# Substitutions in a minibinder against an ephrin receptor-like domain

The target was the tyrosine-protein kinase ephrin type A/B receptor-like domain-containing protein from Neognathae.

Target sequence: MVCPAGYYCLPGTKAGNEYPCPVGTYSNRTGLRNPRECLPCPGGTFCASAGLVSPSGPCLPGYYCTLKARVPNPANDATGGLCPAGHYCPAGSNEPQPCPSGMFLPQSGMAYHNACLPCPGGKFCQGEGLMSVSGV

Starting binder sequence: NRLIRRLKRIINILENIHNRLARIKIRLEELAKSSKRPKKYLRRIRKIKKIMWIIGMTVWRLEKIVKKLEAA

In silico complex, binder last:
């Protein structure tokens, strides 16, 4: 009578499906005894349902998910957010990736490196993660 | 490896399409904010978001395949 994956079993549990791992968590192991043994949904993924044995999927392109994300497109909260300007976030990102030095990116919500714009002639872009040029 | 190079080329094409769609979406969002009748812009934004999601998932899956092939 081992507690099933995706669930935990407190003392006195009558059915294996009584206590699902909550949204934002999952369990790929059996025999869990309390909700703290449920694994947090890892960065770059989301866990949209209770009772999950694995994450629901990767976070959407243009977003990042840090930990315990419940949706693929977090609303700039503790679990993630929209990819900020100066950065890009492919699907499955746990953190924004900065556009490299010499480039900038004024838009938020961009997914891929090739969205980064080269610094125009007569100006310079010093440092990573720039949303605008540094100077003239 | 010819297969890895082909997959990386497909990934690059899809990423370029996704970036172009993202910029179109941003322009439509600006139009919807300033429009007295935003409904048609909002409908197009929803369609573009669905296409971008499909492309993003495809890129993500292809990148996993490339990583697996490079580790072999």
């Amino acid at each position: 009578m081992v507690c099933p994956a995706g669930y935990y079993c407190l003392p006195g549990t009558k059915a294996g499906n009584e206590y699902p791992c909550p949204v934002g968590t999952y369990s790929n192991r059996t025999g869990l005894r309390n909700p703290r043994e449920c694994l947090p949904c890892p960065g770059g993924t989301f866990c949209a349902s209770a009772g999950l044995v694995s994450p629901s999927g990767p976070c959407l392109p243009g977003y990042y998910c840090t930990l315990k994300a419940r949706v693929p497109n977090p609303a700039n909260d503790a679990t993630g957010g929209l990819c900020p300007a100066g950065h890009y976030c492919p699907a499955g990102s746990n953190e924004p990736q900065p556009c490299p030095s010499g480039m900038f990116l004024p838009q938020s919500g961009m997914a891929y490196h090739n969205a980064c714009l080269p610094c125009p002639g007569g100006k310079f872009c010093q440092g990573e993660g720039l949303m605008s040029v540094s100077g003239v | 490896n010819r297969l890895i190079r082909r997959l990386k080329r497909i990934i690059n094409i899809l990423e370029n399409i996704h970036n172009r769609l993202a910029r179109i979406k941003i322009r439509l969002e600006e139009l919807a904010k300033s429009s007295k009748r935003p409904k048609k812009y909002l409908r197009r934004i929803r369609k573009i978001k669905k296409i971008m999601w499909i492309i993003g998932m495809t890129v993500w899956r292809l990148e996993k395949i490339v990583k697996k092939l490079e580790a072999a």

All structures and effects on binding were computed with a model rather than measured.

## Round 1: phenylalanine in place of His18, tyrosine in place of Gly56

The Phe18/Tyr56 substitutions were predicted to be severely detrimental. His18, on the binder's first helix, had rested against target Pro61 and Tyr112, while Gly56, on the second, grazed those residues and Ala91. The variant could not be placed reliably, perhaps because larger rings crowded this shared patch.

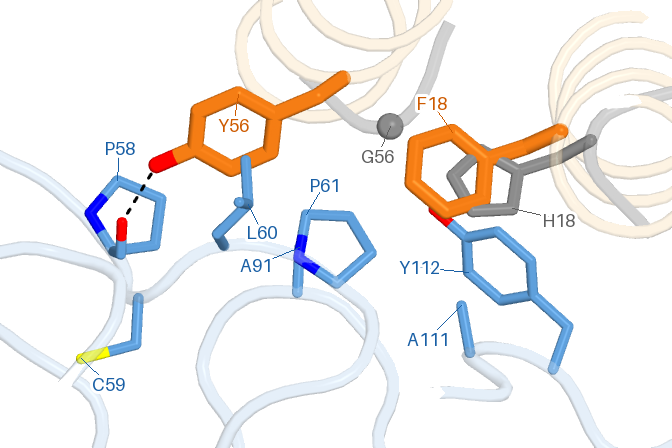
Phe18 and Tyr56 near target Pro61, Ala91 and Tyr112, with old side chains gray, new ones orange and target residues blue. Each close-up shows one of several predicted models, with close polar atoms joined by dashes; some don't hold up in repeat predictions, and the text doesn't count them.

## Round 2: arginine in place of Asn19, glutamate in place of Met57

Against the parent sequence, the Arg19/Glu57 variant's predicted binding was far worse. Binder Asn19 had hydrogen-bonded to target Asn114 and touched Met110 and Ala115, while binder Met57 lay against target Pro58. No dependable complex emerged. Either new charge may have been unwelcome beside nonpolar groups.

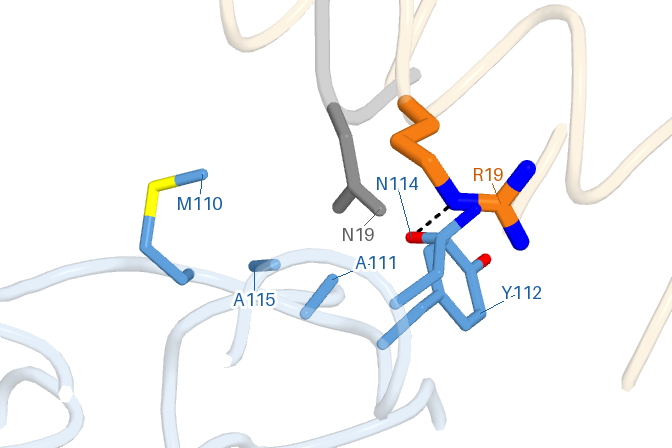
Arginine in place of Asn19, near target Met110, Asn114 and Ala115.

## Round 3: tryptophan in place of Glu15, histidine in place of Arg23

Modelled binding deteriorated sharply with Trp15 and His23. Binder Glu15 had leaned on target Tyr112, and binder Arg23 had crossed target Met110, hydrogen-bonding to Gln107 and the Ala115 backbone. With the variant's position uncertain, the contacts could not implicate one substitution over the other.

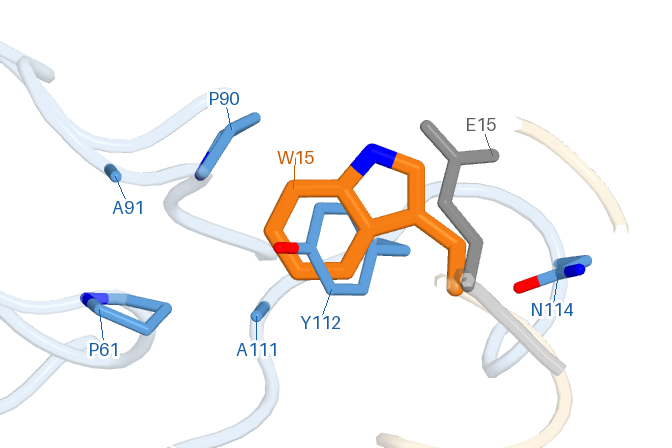
Tryptophan in place of Glu15, overlaid on the parent's pose near target Tyr112 and Asn114.

## Round 4: phenylalanine in place of Arg23, serine in place of Gly56

The computed verdict on the Phe23/Ser56 binder was detrimental, and its placement was unreliable. Phenylalanine could not supply arginine's hydrogen bonds, and serine added bulk near target Pro61, so either might have been responsible.

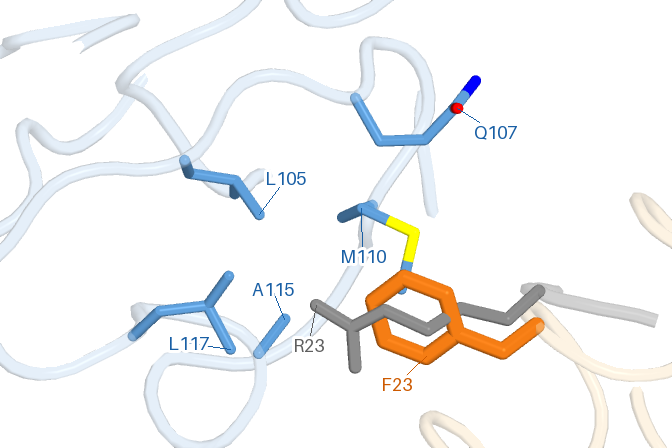
Phenylalanine in place of Arg23, near target Gln107, Met110 and Ala115.

## Round 5: serine in place of Gly56

With Ser56 alone, the binder was predicted to bind worse than the parent sequence. Serine pressed on target Pro61, which glycine had only brushed, and binder Trp53 lost its contact with target Leu60. Even a small side chain here seemed to prop the second helix away from the surface.

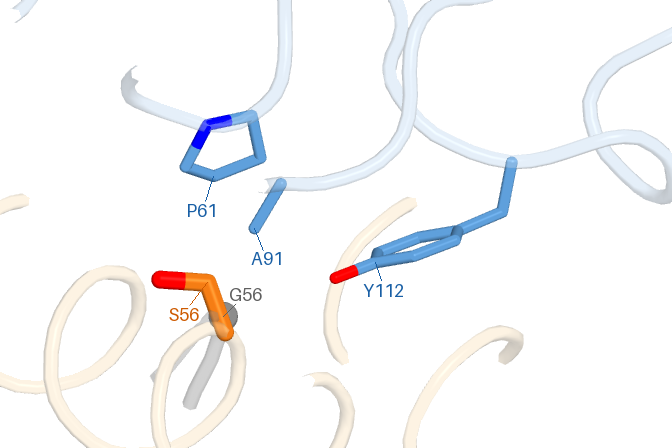
Serine in place of Gly56, near target Pro61, Ala91 and Tyr112.

## Round 6: valine in place of Arg23, phenylalanine in place of Trp60

Predicted binding deteriorated once the binder carried Val23 and Phe60. Phenylalanine kept tryptophan's contacts with target Pro58 and Ala91 and added Gly92, but valine retained none of arginine's. Lost reach at position 23 was a plausible cause, although the smaller ring could also have contributed.

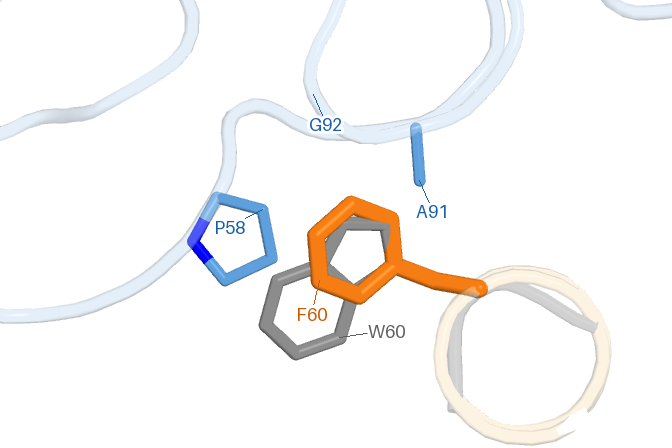
Phenylalanine in place of Trp60, near target Pro58, Ala91 and Gly92.

## Round 7: tryptophan in place of Glu15, phenylalanine in place of Val59

The Trp15/Phe59 pair was computed to be strongly detrimental. Both original binder residues had touched target Tyr112, and the variant found no convincing orientation. Large aromatics may have overfilled the space around that tyrosine.

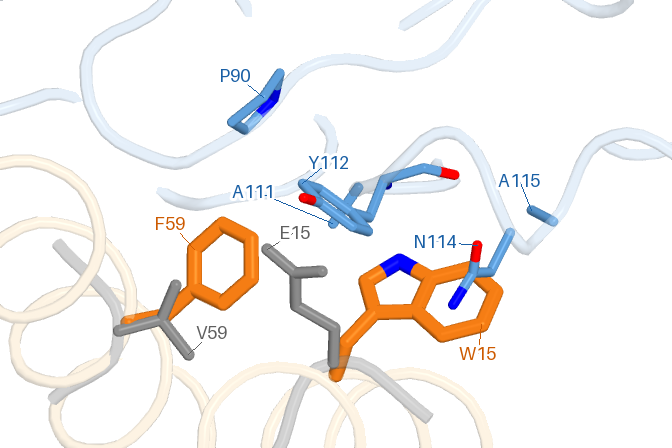
Binder substitutions Trp15 and Phe59 near target Pro90, Tyr112 and Asn114.

## Round 8: methionine in place of Arg23, glutamate in place of Gly56

The Met23/Glu56 binder was expected to bind far worse than the parent sequence, still the starting design. Its contacts could not be trusted. Given the result with serine, a longer, charged residue near target Pro61 was a likely culprit, though arginine's hydrogen-bonding group was gone too.

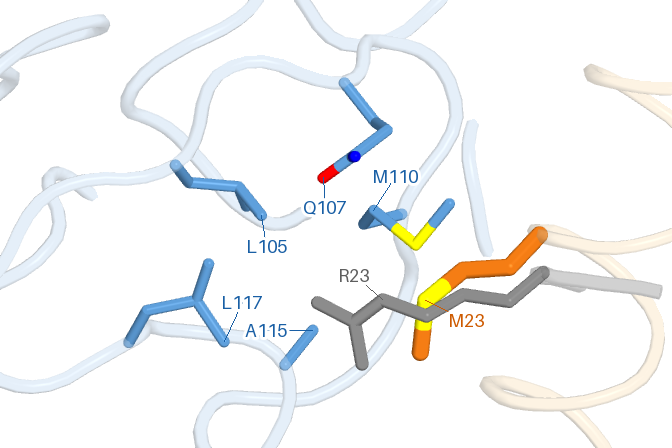
Methionine in place of Arg23, near target Gln107, Met110 and Ala115.

## Round 9: glutamine in place of Ala22

Predicted binding improved with Gln22. Alanine had touched only target Met110; glutamine kept that contact, reached Gly109 and hydrogen-bonded to the Ser108 backbone. Binder Arg23 also settled against target Gln107. Loops often leave backbone groups available, which probably suited the amide. This variant became the parent sequence.

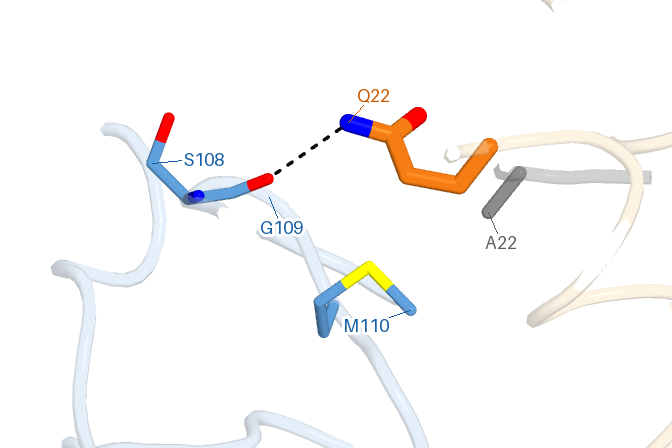
Glutamine in place of Ala22, near target Ser108, Gly109 and Met110.

## Round 10: leucine in place of Asn12, proline in place of Glu15

The Leu12/Pro15 pair was predicted to be inconsequential and was not kept. Binder Asn12 had hydrogen-bonded to target Asn114 in the parent, whereas leucine merely skimmed it. Proline preserved the contact with target Tyr112, despite its tendency to disturb helices. Neither that hydrogen bond nor glutamate's charge appeared essential.

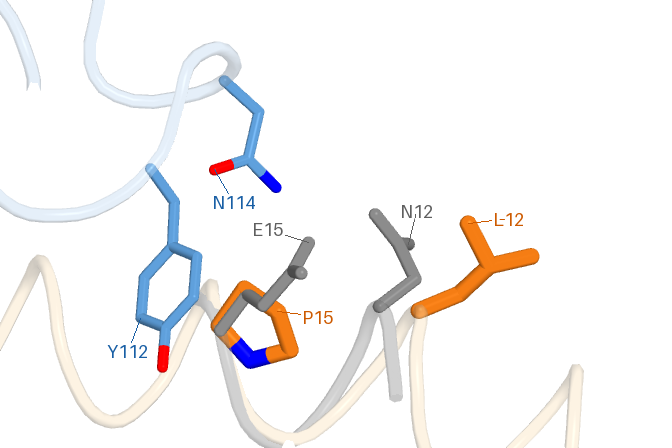
Binder substitutions Leu12 and Pro15 near target Tyr112 and Asn114.

## Round 11: threonine in place of Asn19, asparagine in place of Gln22

The Thr19/Asn22 variant's modelled binding was judged better, and it became the parent sequence. Threonine kept the hydrogen bond to target Asn114 and nestled against Asn114 and Ala115, giving up Met110 and Tyr112. Asparagine stayed on target Met110 and bonded to the backbone of Gly109 instead of Ser108.

Meanwhile, the backbone of binder Glu15 replaced binder Asn12 as a partner for target Asn114. The compact side chains may have seated the helix better, but neither could be credited alone.

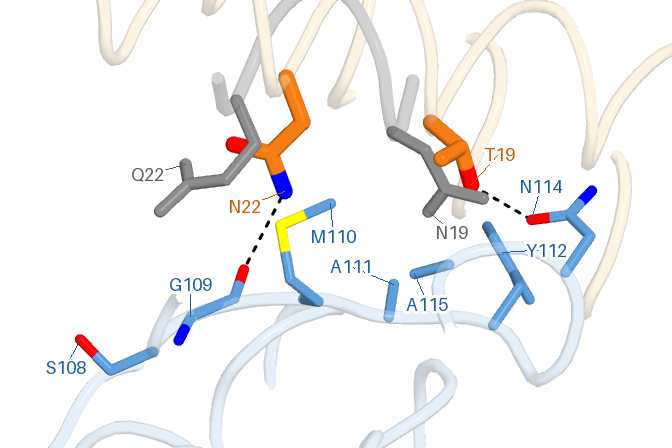
Binder substitutions Thr19 and Asn22 near target Gly109, Met110, Asn114 and Ala115.

## Round 12: phenylalanine in place of Arg20, alanine in place of Asn22

Computed binding remained comparable with Phe20 and Ala22, so the parent sequence stood. Neither residue at binder position 20 engaged the target consistently. Alanine still touched target Met110 but lost the bond to Gly109, suggesting that this bond was dispensable in this setting.

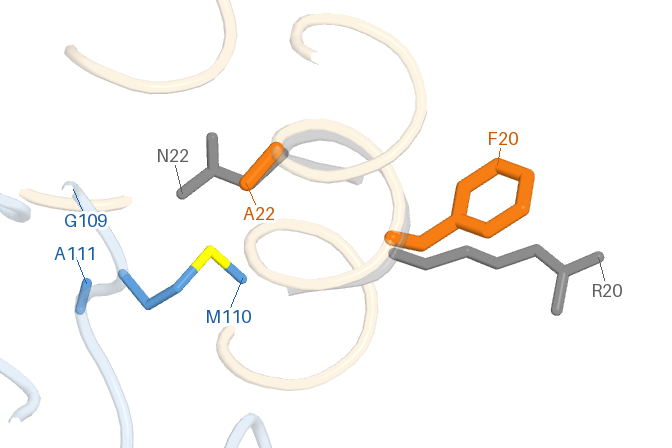
Binder substitutions Phe20 and Ala22, with target Gly109, Met110 and Ala111.

## Round 13: aspartate in place of Glu15, glutamine in place of Gly56

The Asp15/Gln56 pair was predicted to be highly detrimental, leaving no credible binding geometry. Binder position 15 had accepted proline beside target Tyr112, whereas every variant replacing binder Gly56 had suffered. Crowding by glutamine near target Pro61 was therefore the likelier explanation.

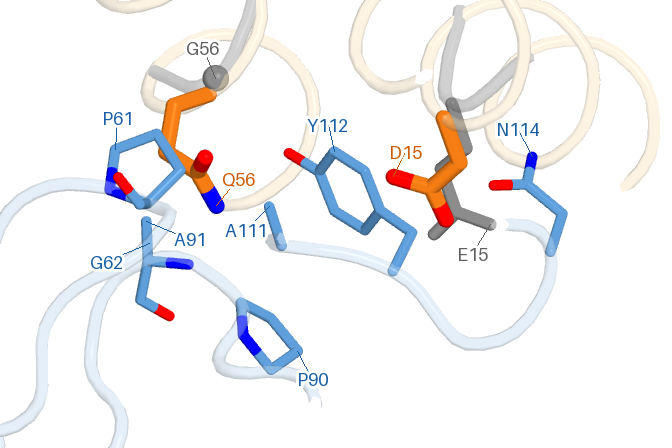
Binder substitutions Asp15 and Gln56, overlaid on the parent's pose near target Pro61, Ala91 and Tyr112.

## Round 14: phenylalanine in place of Arg23

The Phe23 variant's predicted binding was equivalent to that of the parent sequence, which was retained. The ring lay against target Gln107 and Met110 without arginine's hydrogen bonds, and binder Glu15 lost its backbone bond to target Asn114. Broad packing apparently compensated, which pointed to serine as the problem in round 4, albeit in a different parent.

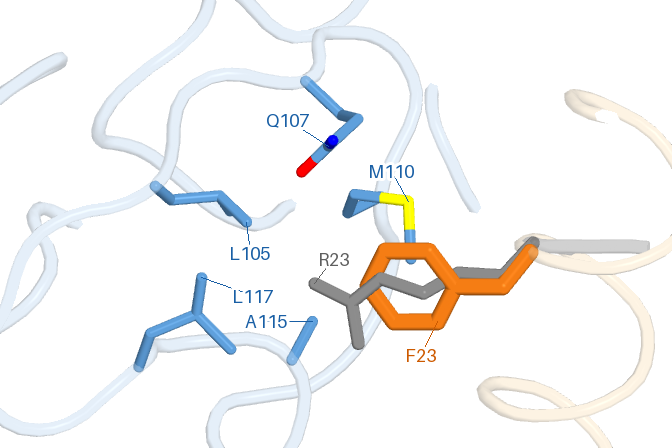
Phenylalanine in place of Arg23, near target Leu105, Gln107 and Met110.

## Round 15: threonine in place of Asn22, leucine in place of Ile26

Modelled binding stayed much the same with Thr22 and Leu26, and neither was carried forward. Threonine kept the contact with target Met110 but not the Gly109 bond, echoing alanine. Leucine met target Gln107 as isoleucine had.

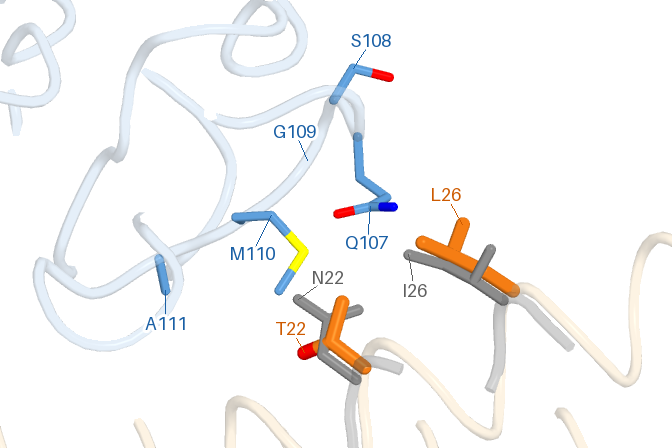
Binder substitutions Thr22 and Leu26 near target Gln107, Gly109 and Met110.

## Round 16: tyrosine in place of Trp53, arginine in place of Glu63

The computed verdict on the Tyr53/Arg63 binder was beneficial, and it became the parent sequence. Tyrosine rested on target Leu60 just as tryptophan had, and neither residue at binder position 63 made a lasting contact. The contacts did not explain the gain; the smaller ring or the charge reversal might have mattered.

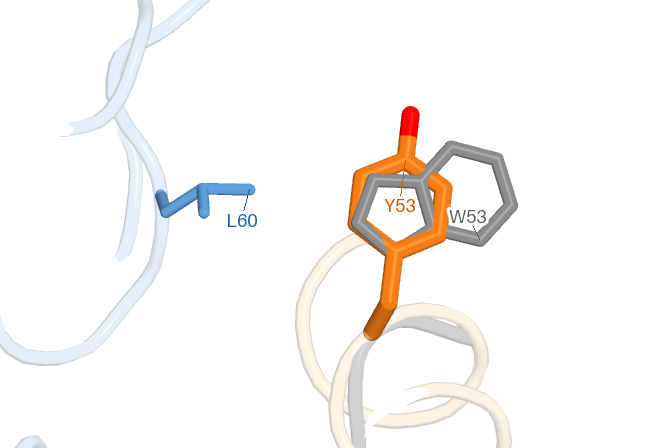
Tyrosine in place of Trp53, beside target Leu60.

## Round 17: threonine in place of His18, phenylalanine in place of Met52

Against the new parent sequence, the Thr18/Phe52 variant's predicted binding was far worse, with no well-defined complex. Binder Met52 had made no stable contact, so suspicion fell on position 18, where threonine was probably too short to bridge target Pro61 and Tyr112 as histidine had.

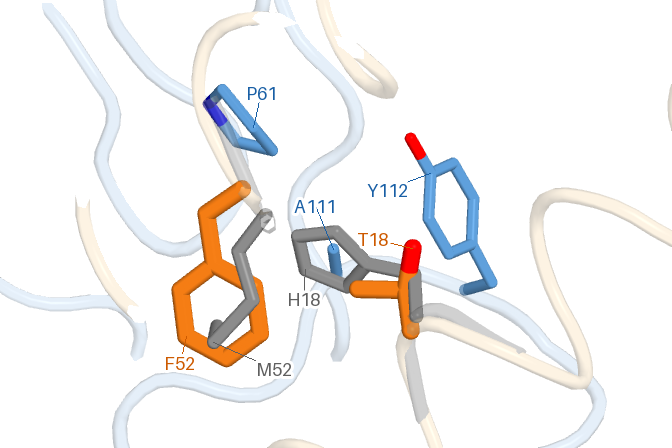
Binder substitutions Thr18 and Phe52, overlaid on the parent's pose with target Pro61, Ala111 and Tyr112.

## Round 18: lysine in place of Arg23, isoleucine in place of Val59

Predicted binding deteriorated greatly with Lys23 and Ile59. Lysine still touched target Met110 but lost the bonds to Gln107 and Ala115. Isoleucine stayed on target Tyr112, and binder Arg63 gained a contact with target Pro90. Lysine may have lacked both arginine's bonding geometry and phenylalanine's flat face, or isoleucine's extra carbon may have strained the fit.

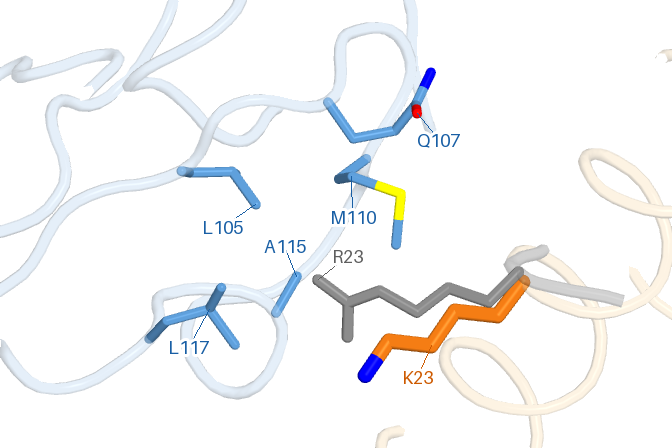
Lysine in place of Arg23, near target Gln107, Met110 and Ala115.

## The final design and what the target wanted

The best design came from round 16 and carried Thr19, Asn22, Tyr53 and Arg63. It was predicted to bind far better than the start, with a confidently modelled interface.

Final binder sequence: NRLIRRLKRIINILENIHTRLNRIKIRLEELAKSSKRPKKYLRRIRKIKKIMYIIGMTVWRLRKIVKKLEAA

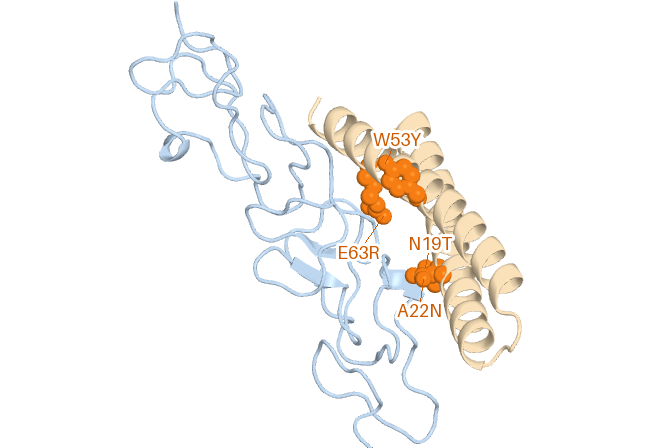
The final complex, with the target pale blue, the binder pale orange and side chains that differ from the start as orange spheres.

On the binder's first helix, the predictions favored compact polar residues: Asn16 and Thr19 bonding to target Asn114, and Asn22 against target Gly109 and Met110, although variants with alanine or threonine at 22 were comparable. Binder position 23 suited either arginine's hydrogen bonds or phenylalanine's broad face, and position 26 a branched hydrophobe against target Gln107.

On the second helix, they favored aromatic and nonpolar packing: binder Tyr53 on target Leu60, and binder Met57 and Trp60 on target Pro58. Around target Pro61 and Tyr112, they favored keeping binder His18, Val59 and especially Gly56.

The clearest thing to avoid was a side chain at binder position 56. Replacing His18, enlarging Val59, or introducing Trp15, Arg19, Glu57, Val23 or Lys23 also accompanied weaker predicted binding, though each was tested only alongside another substitution.